Student: The target is a YCII-related domain-containing protein from Actinomycetes, possibly just one domain of it: MPIFALEYTYVDSPDDLTAHRPAHRAFLAGELPGVTILSSGPYTGPGGAGALLILRADSAEDLLATMDQDPFHQLGLIPERSVHEWTPVNGPWAT

The starting design is a 65-residue minibinder: SPVKSAREILKEYKERGARRFVIYKKGDYYVLYYIDKNGKGMAAILDKNRNLIKEEEDDYALKYR

Where do they meet?

Tutor: The binder's first strand pairs with a target strand, binder F21 and I23 making backbone hydrogen bonds to target P79, R81 and V83. Binder V22 and Y24 rest against target L64 on a neighbouring helix. The binder's first helix touches target E80, and its second lies by target D68 and H73. All structures and outcomes here are computed rather than measured, each effect reflecting how a prediction rates the interface.

Student: The start is our current lead, then. Trial 1 makes the binder replacements F21E and K25M. Besides pairing with the strand, F21 leans on target E80, while K25 only grazes target V83. What happens?

Tutor: The variant ranks far lower, with no reliable placement on the target. Glutamate beside target E80 could cause charge repulsion, though the two replacements are not tested separately.

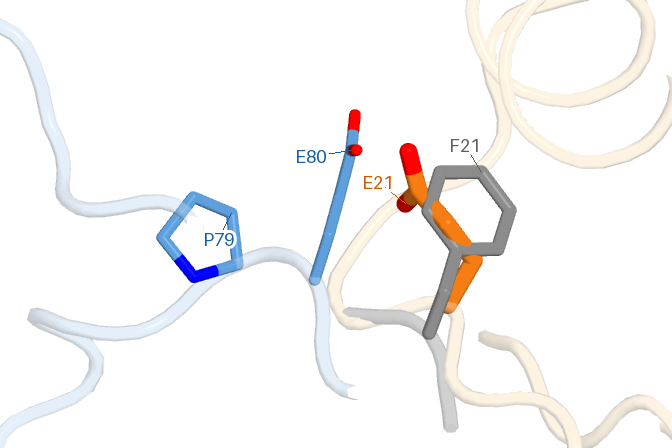
F21E on the earlier pose near target P79 and E80, with the old side chain gray, the new one orange and target residues blue. Here and below, any dashes link polar atoms that lie close in one sampled model; the text goes by what most predictions agree on, which may be fewer bonds.

Student: Trial 2 pairs L10R with R65V. Binder L10, in the first helix, touches target E80, and the terminal R65 brushes target Q74 and G76.

Tutor: The modelled interface deteriorates sharply, leaving no trustworthy contacts to read. Arginine might seem suited to an acidic neighbour, but this position may need nonpolar packing more than charge.

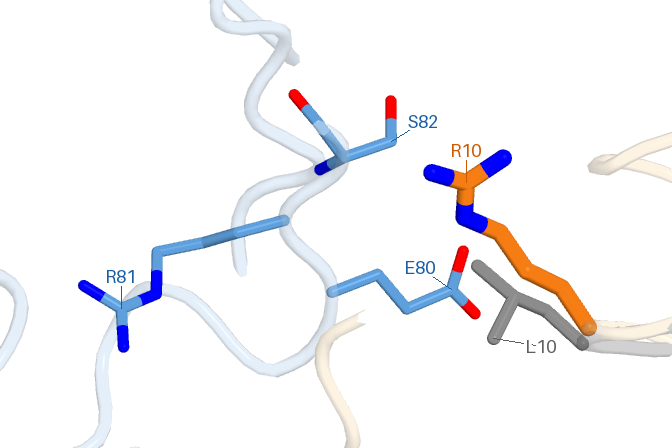
L10R on the earlier pose, beside target E80, R81 and S82.

Student: Trial 3 tries Y24V and Y60R. Binder Y24 covers target A60, E61, L64 and V83, while Y60, in the second helix, hydrogen-bonds to target D68.

Tutor: Together they are predicted to be very harmful, and the binder's position becomes uncertain. Valine is probably too short to span the target's helix and strand as tyrosine does, although Y60R may contribute.

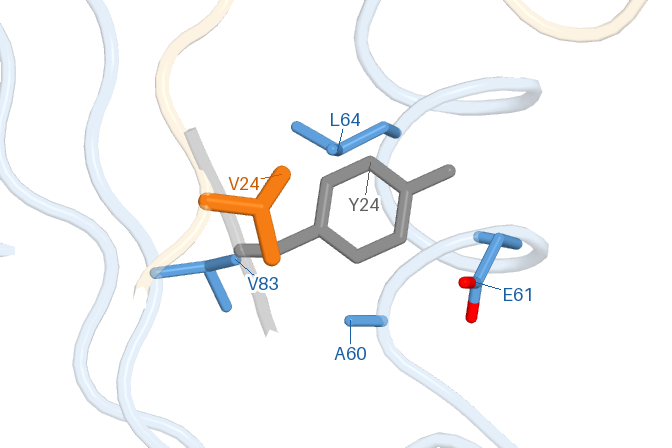
Y24V among target A60, E61, L64 and V83.

Student: What about F21V and Y64F in trial 4? Binder F21 lies against target E80. Y64, in the second helix, contacts target D68, H73 and Q74 and hydrogen-bonds to Q69.

Tutor: This ranks far below the current lead, without a dependable pose. One replacement removes a ring and the other a hydrogen-bonding hydroxyl, so either loss could matter.

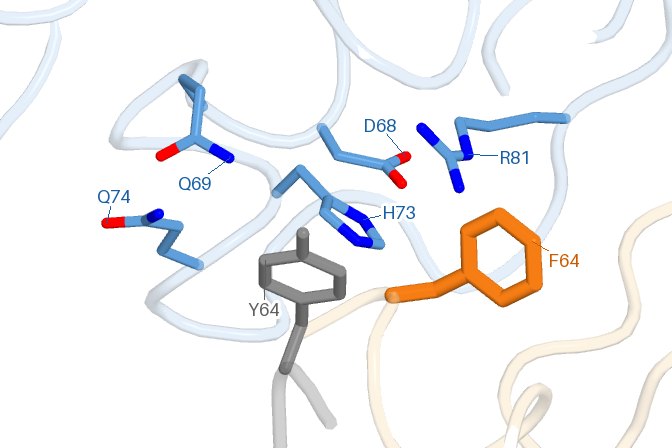
Y64F on the earlier pose, with target D68, Q69, H73 and Q74.

Student: Trial 5 combines F21Y and I23T. Both old residues pair with the target backbone, their side chains touching target E80 and S82 respectively.

Tutor: The interface deteriorates badly in the model, and no clear arrangement emerges. Both new residues can still make backbone hydrogen bonds, so the added hydroxyls or the reduced bulk at position 23 may disturb the surrounding packing.

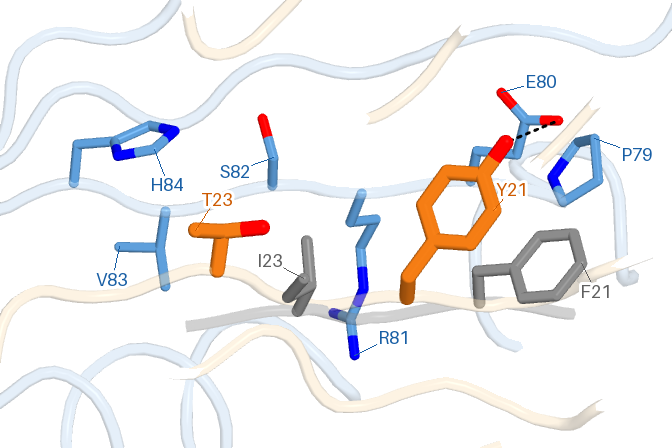
I23T and F21Y along target residues P79 to H84.

Student: Trial 6 brings K26N and Y60L. Binder K26, on the first strand, sits against target E61, and Y60 has its hydrogen bond to target D68.

Tutor: The pair ranks much lower and cannot be placed with confidence. Asparagine drops a positive charge and leucine cannot hydrogen-bond through its side chain, plausibly a poor match for this acidic helix.

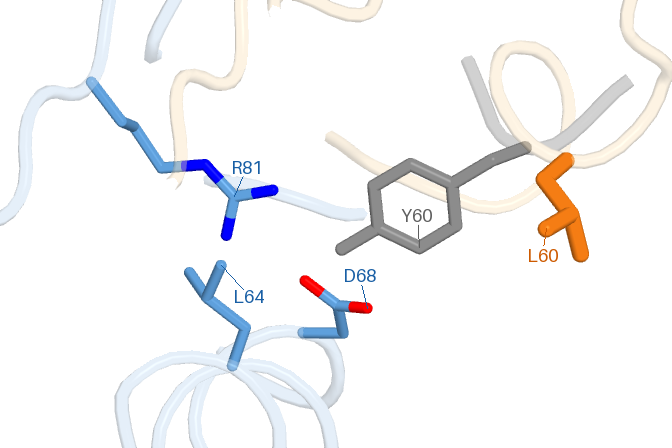
Y60L on the earlier pose, near target L64, D68 and R81.

Student: In trial 7 the replacements are V22I and Y64L. Binder V22 nestles against target L64 and R81, and Y64 against target D68, H73 and Q74.

Tutor: They are predicted to do considerable harm, and the pose is unresolved. Isoleucine may crowd a snug site, or leucine may substitute poorly for the ring.

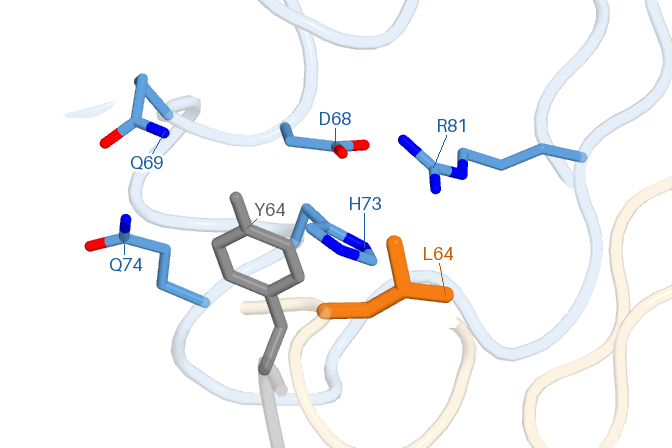
Y64L on the earlier pose, facing target D68, Q69, H73 and Q74.

Student: Trial 8 uses R7Y and K25W. Binder R7, in the first helix, only skims target E7 and T9, as K25 does target V83.

Tutor: The design ranks far lower, with no credible docking. Such faint original contacts do not explain so large a drop.

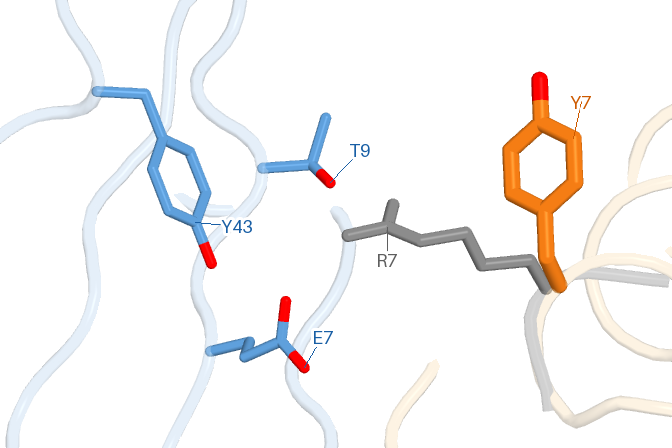
R7Y on the earlier pose, near target E7, T9 and Y43.

Student: Trial 9 makes Y24W and K26R. Binder Y24 fills the patch around target L64 and V83, and both old residues touch target E61.

Tutor: The modelled interface deteriorates greatly, and its geometry is uncertain. Aromatic character and positive charge both survive, which suggests that size or shape matters at one or both positions.

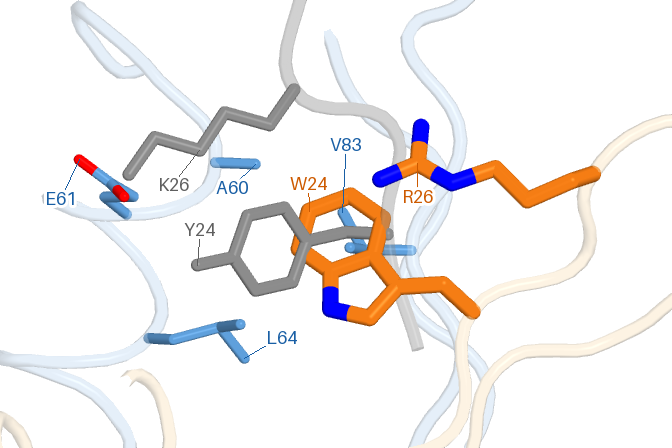
Y24W and K26R with target A60, E61, L64 and V83.

Student: Trial 10 joins L10A to K26N, changing the binder residues that rest on target E80 and E61 respectively.

Tutor: That is predicted to be strongly harmful, with no settled pose. Both side chains get shorter and may fall short of their partners. K26N also appears in trial 6, but never alone.

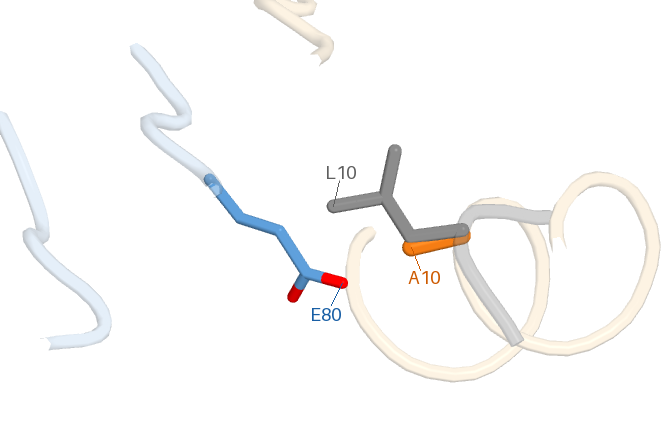
L10A beside target E80.

Student: Trial 11 has A6L and V22P. Binder A6, in the first helix, hardly reaches target H84, while V22 contacts target L64 and R81.

Tutor: It ranks much lower, and the binder has no convincing placement. Proline lacks a backbone amide hydrogen and fits strands poorly, so it may distort the pairing strand. A6L could add crowding.

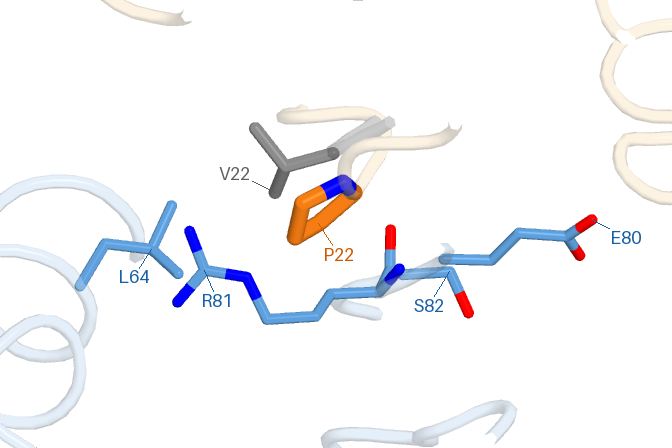
V22P on the earlier pose, near target L64, E80, R81 and S82.

Student: Trial 12 introduces I23A and R50A. The side chain of binder I23 lies on target S82, and R50, in a loop, grazes target H84.

Tutor: The modelled interface deteriorates steeply, so new contacts cannot be assigned. Alanine offers less packing surface and favors strands less than isoleucine, which is one possible cause.

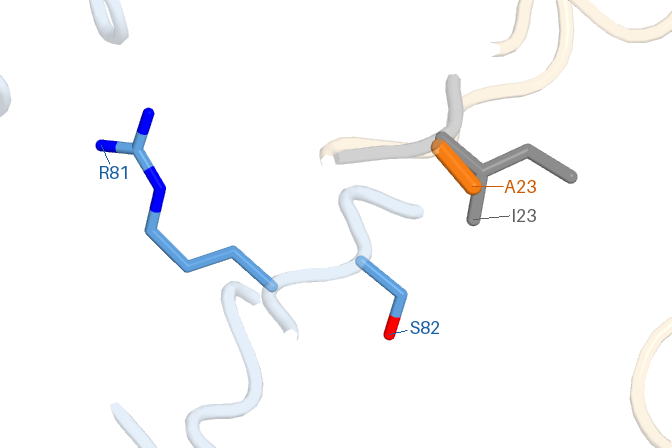
I23A next to target R81 and S82.

Student: Trial 13 combines L10F and F21K. Both old binder side chains touch target E80, and F21 also pairs with the target backbone.

Tutor: This ranks far higher and becomes the current lead. Binder F10 reaches across target E80, R81 and S82. K21 keeps the backbone bonds and packing while adding a salt bridge to target E80. Broader coverage and complementary charge probably help, though neither replacement can take the credit alone.

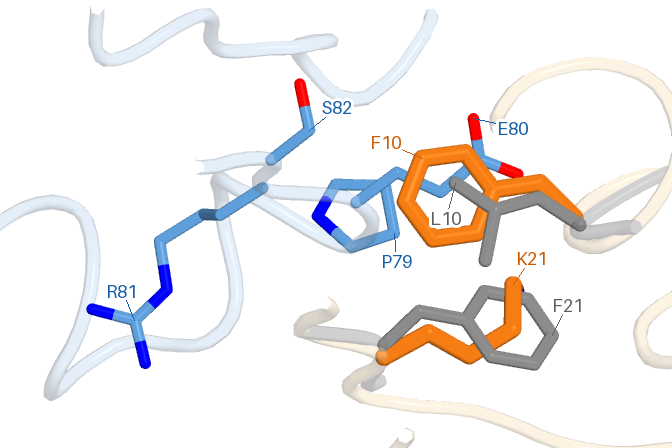
F21K and L10F against target P79, E80, R81 and S82.

Student: From that design, trial 14 makes R20M and Y64F. Binder R20, in a loop, hydrogen-bonds to the backbone of target H73, and Y64 touches target D68, H73 and Q74.

Tutor: The modelled interface improves, and both replacements join the current lead. Binder M20 rests on target G76, while F64 lies against target L64 and D68. Nonpolar packing may outweigh the lost hydrogen bond. This also hints that F21V is the trouble in trial 4, although the background differs.

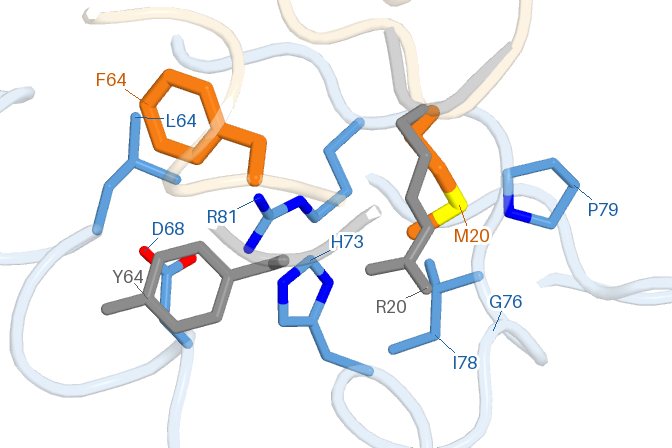
Y64F and R20M near target L64, D68, H73 and G76, with the old binder laid onto the new pose.

Student: Trial 15 tries F10I and K21R. Binder F10 spans target E80 to S82, and K21 forms the salt bridge with target E80.

Tutor: The variant ranks far below the current lead and lacks a reliable pose. Arginine retains the charge, so a positive residue at 21 is apparently not enough. The missing ring or arginine's bulkier tip could be responsible.

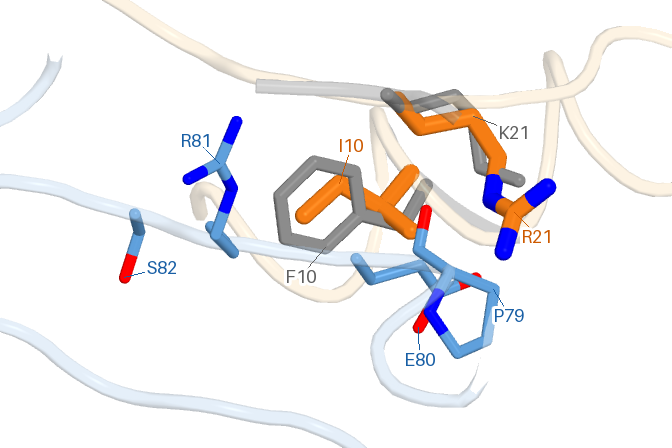
K21R and F10I on the earlier pose, along target P79 to S82.

Student: Trial 16 makes K21Y and K26H. In the current lead these binder lysines form salt bridges with target E80 and E61 respectively.

Tutor: The replacements are predicted to be very harmful, leaving the placement in doubt. Tyrosine is neutral and histidine mostly so, which probably costs both charge pairings.

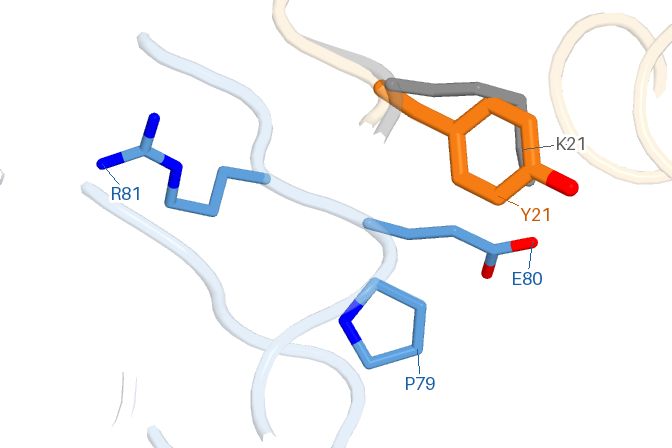
K21Y on the earlier pose, by target P79, E80 and R81.

Student: Trial 17 pairs F10V with Y60L. Binder F10 covers target E80 to S82, whereas Y60 now makes only glancing contact with target E61.

Tutor: The interface deteriorates heavily, and the prediction offers no firm pose. Valine probably cannot cover the same stretch as phenylalanine, though Y60L might also affect the binder's own helix.

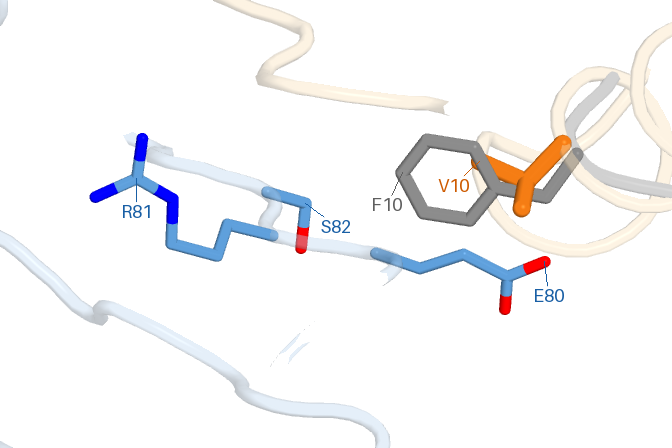
F10V on the earlier pose, over target E80, R81 and S82.

Student: Trial 18 uses F10L and M20V, changing the binder's ring over target E80 to S82 and its methionine on target G76.

Tutor: It ranks much lower, with no trustworthy arrangement. Leucine returns while K21 stays, which suggests that the ring contributes in trial 13, but M20V prevents a clean comparison.

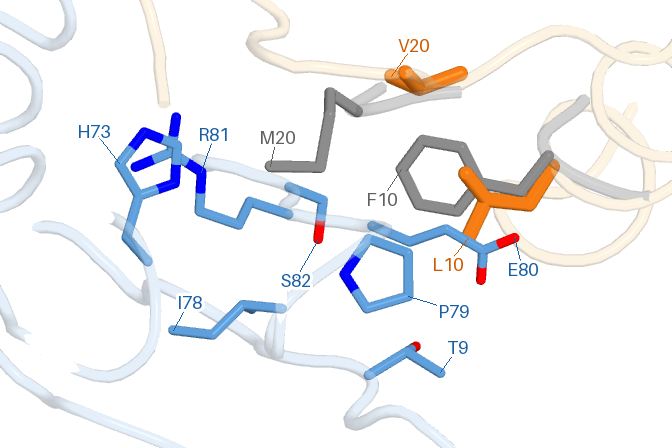
F10L and M20V on the earlier pose, with target H73 and I78 to S82.

Student: Trial 19 makes K25M and R50Y. Binder K25 just brushes target V83, and R50 is similarly marginal at target H84.

Tutor: The pair is predicted to be helpful and is carried into the current lead. Binder Y50 hydrogen-bonds to target H84, while M25 still scarcely meets target V83. The new bond is the likelier explanation, though it is not isolated. K25M being tolerated here also points toward F21E as the problem in trial 1.

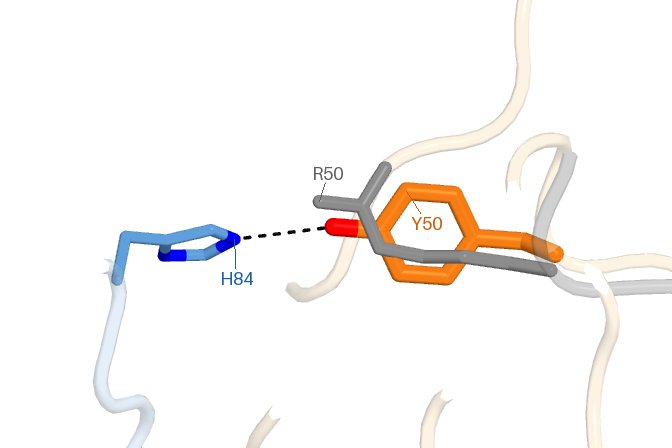
R50Y beside target H84.

Student: Which design is best overall?

Tutor: The one from trial 19, which ranks far higher than the start and carries L10F, R20M, F21K, K25M, R50Y and Y64F. Its interface is confidently predicted. Among unchanged binder residues, R7 forms a salt bridge with target E7, Y24 hydrogen-bonds to target E61, and Y30 rests on target H84.

Its sequence is: SPVKSAREIFKEYKERGARMKVIYMKGDYYVLYYIDKNGKGMAAILDKNYNLIKEEEDDYALKFR

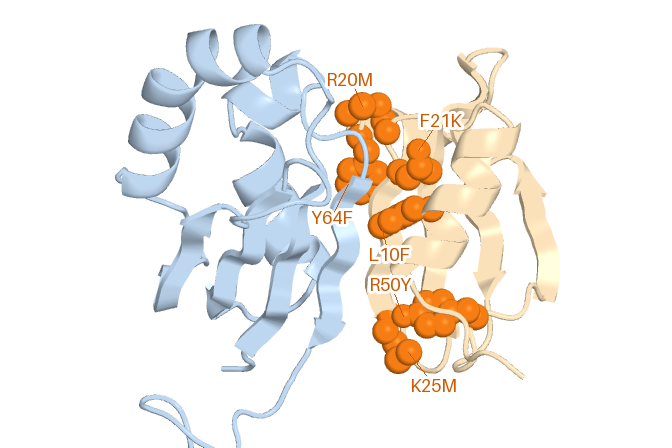
The whole final complex, with the target pale blue, the binder pale orange and side chains that differ from the start as orange spheres.

Student: What does this target want from a binder?

Tutor: The predictions favor a strand whose positions 21 and 23 pair with the backbone of target P79, R81 and V83. Around it they favor closely fitted binder side chains: valine at 22 and tyrosine at 24 against target L64, isoleucine at 23 on target S82, and phenylalanine at 10 across target E80 to S82.

They also favor positive charges facing the target's glutamates, with binder K21, K26 and R7 meeting target E80, E61 and E7 respectively. At the edges, the preferred binder has nonpolar M20 and F64, plus Y50 as a hydrogen-bond partner for target H84.

Because the replacements come in pairs, advice on any single position is an inference. Still, the predictions argue against proline in the pairing strand, smaller residues at 23 or 24, an acid facing target E80, and giving up the ring at 10 or the lysines at 21 and 26. Even similar side chains, such as isoleucine at 22 or tryptophan at 24, should not be assumed harmless.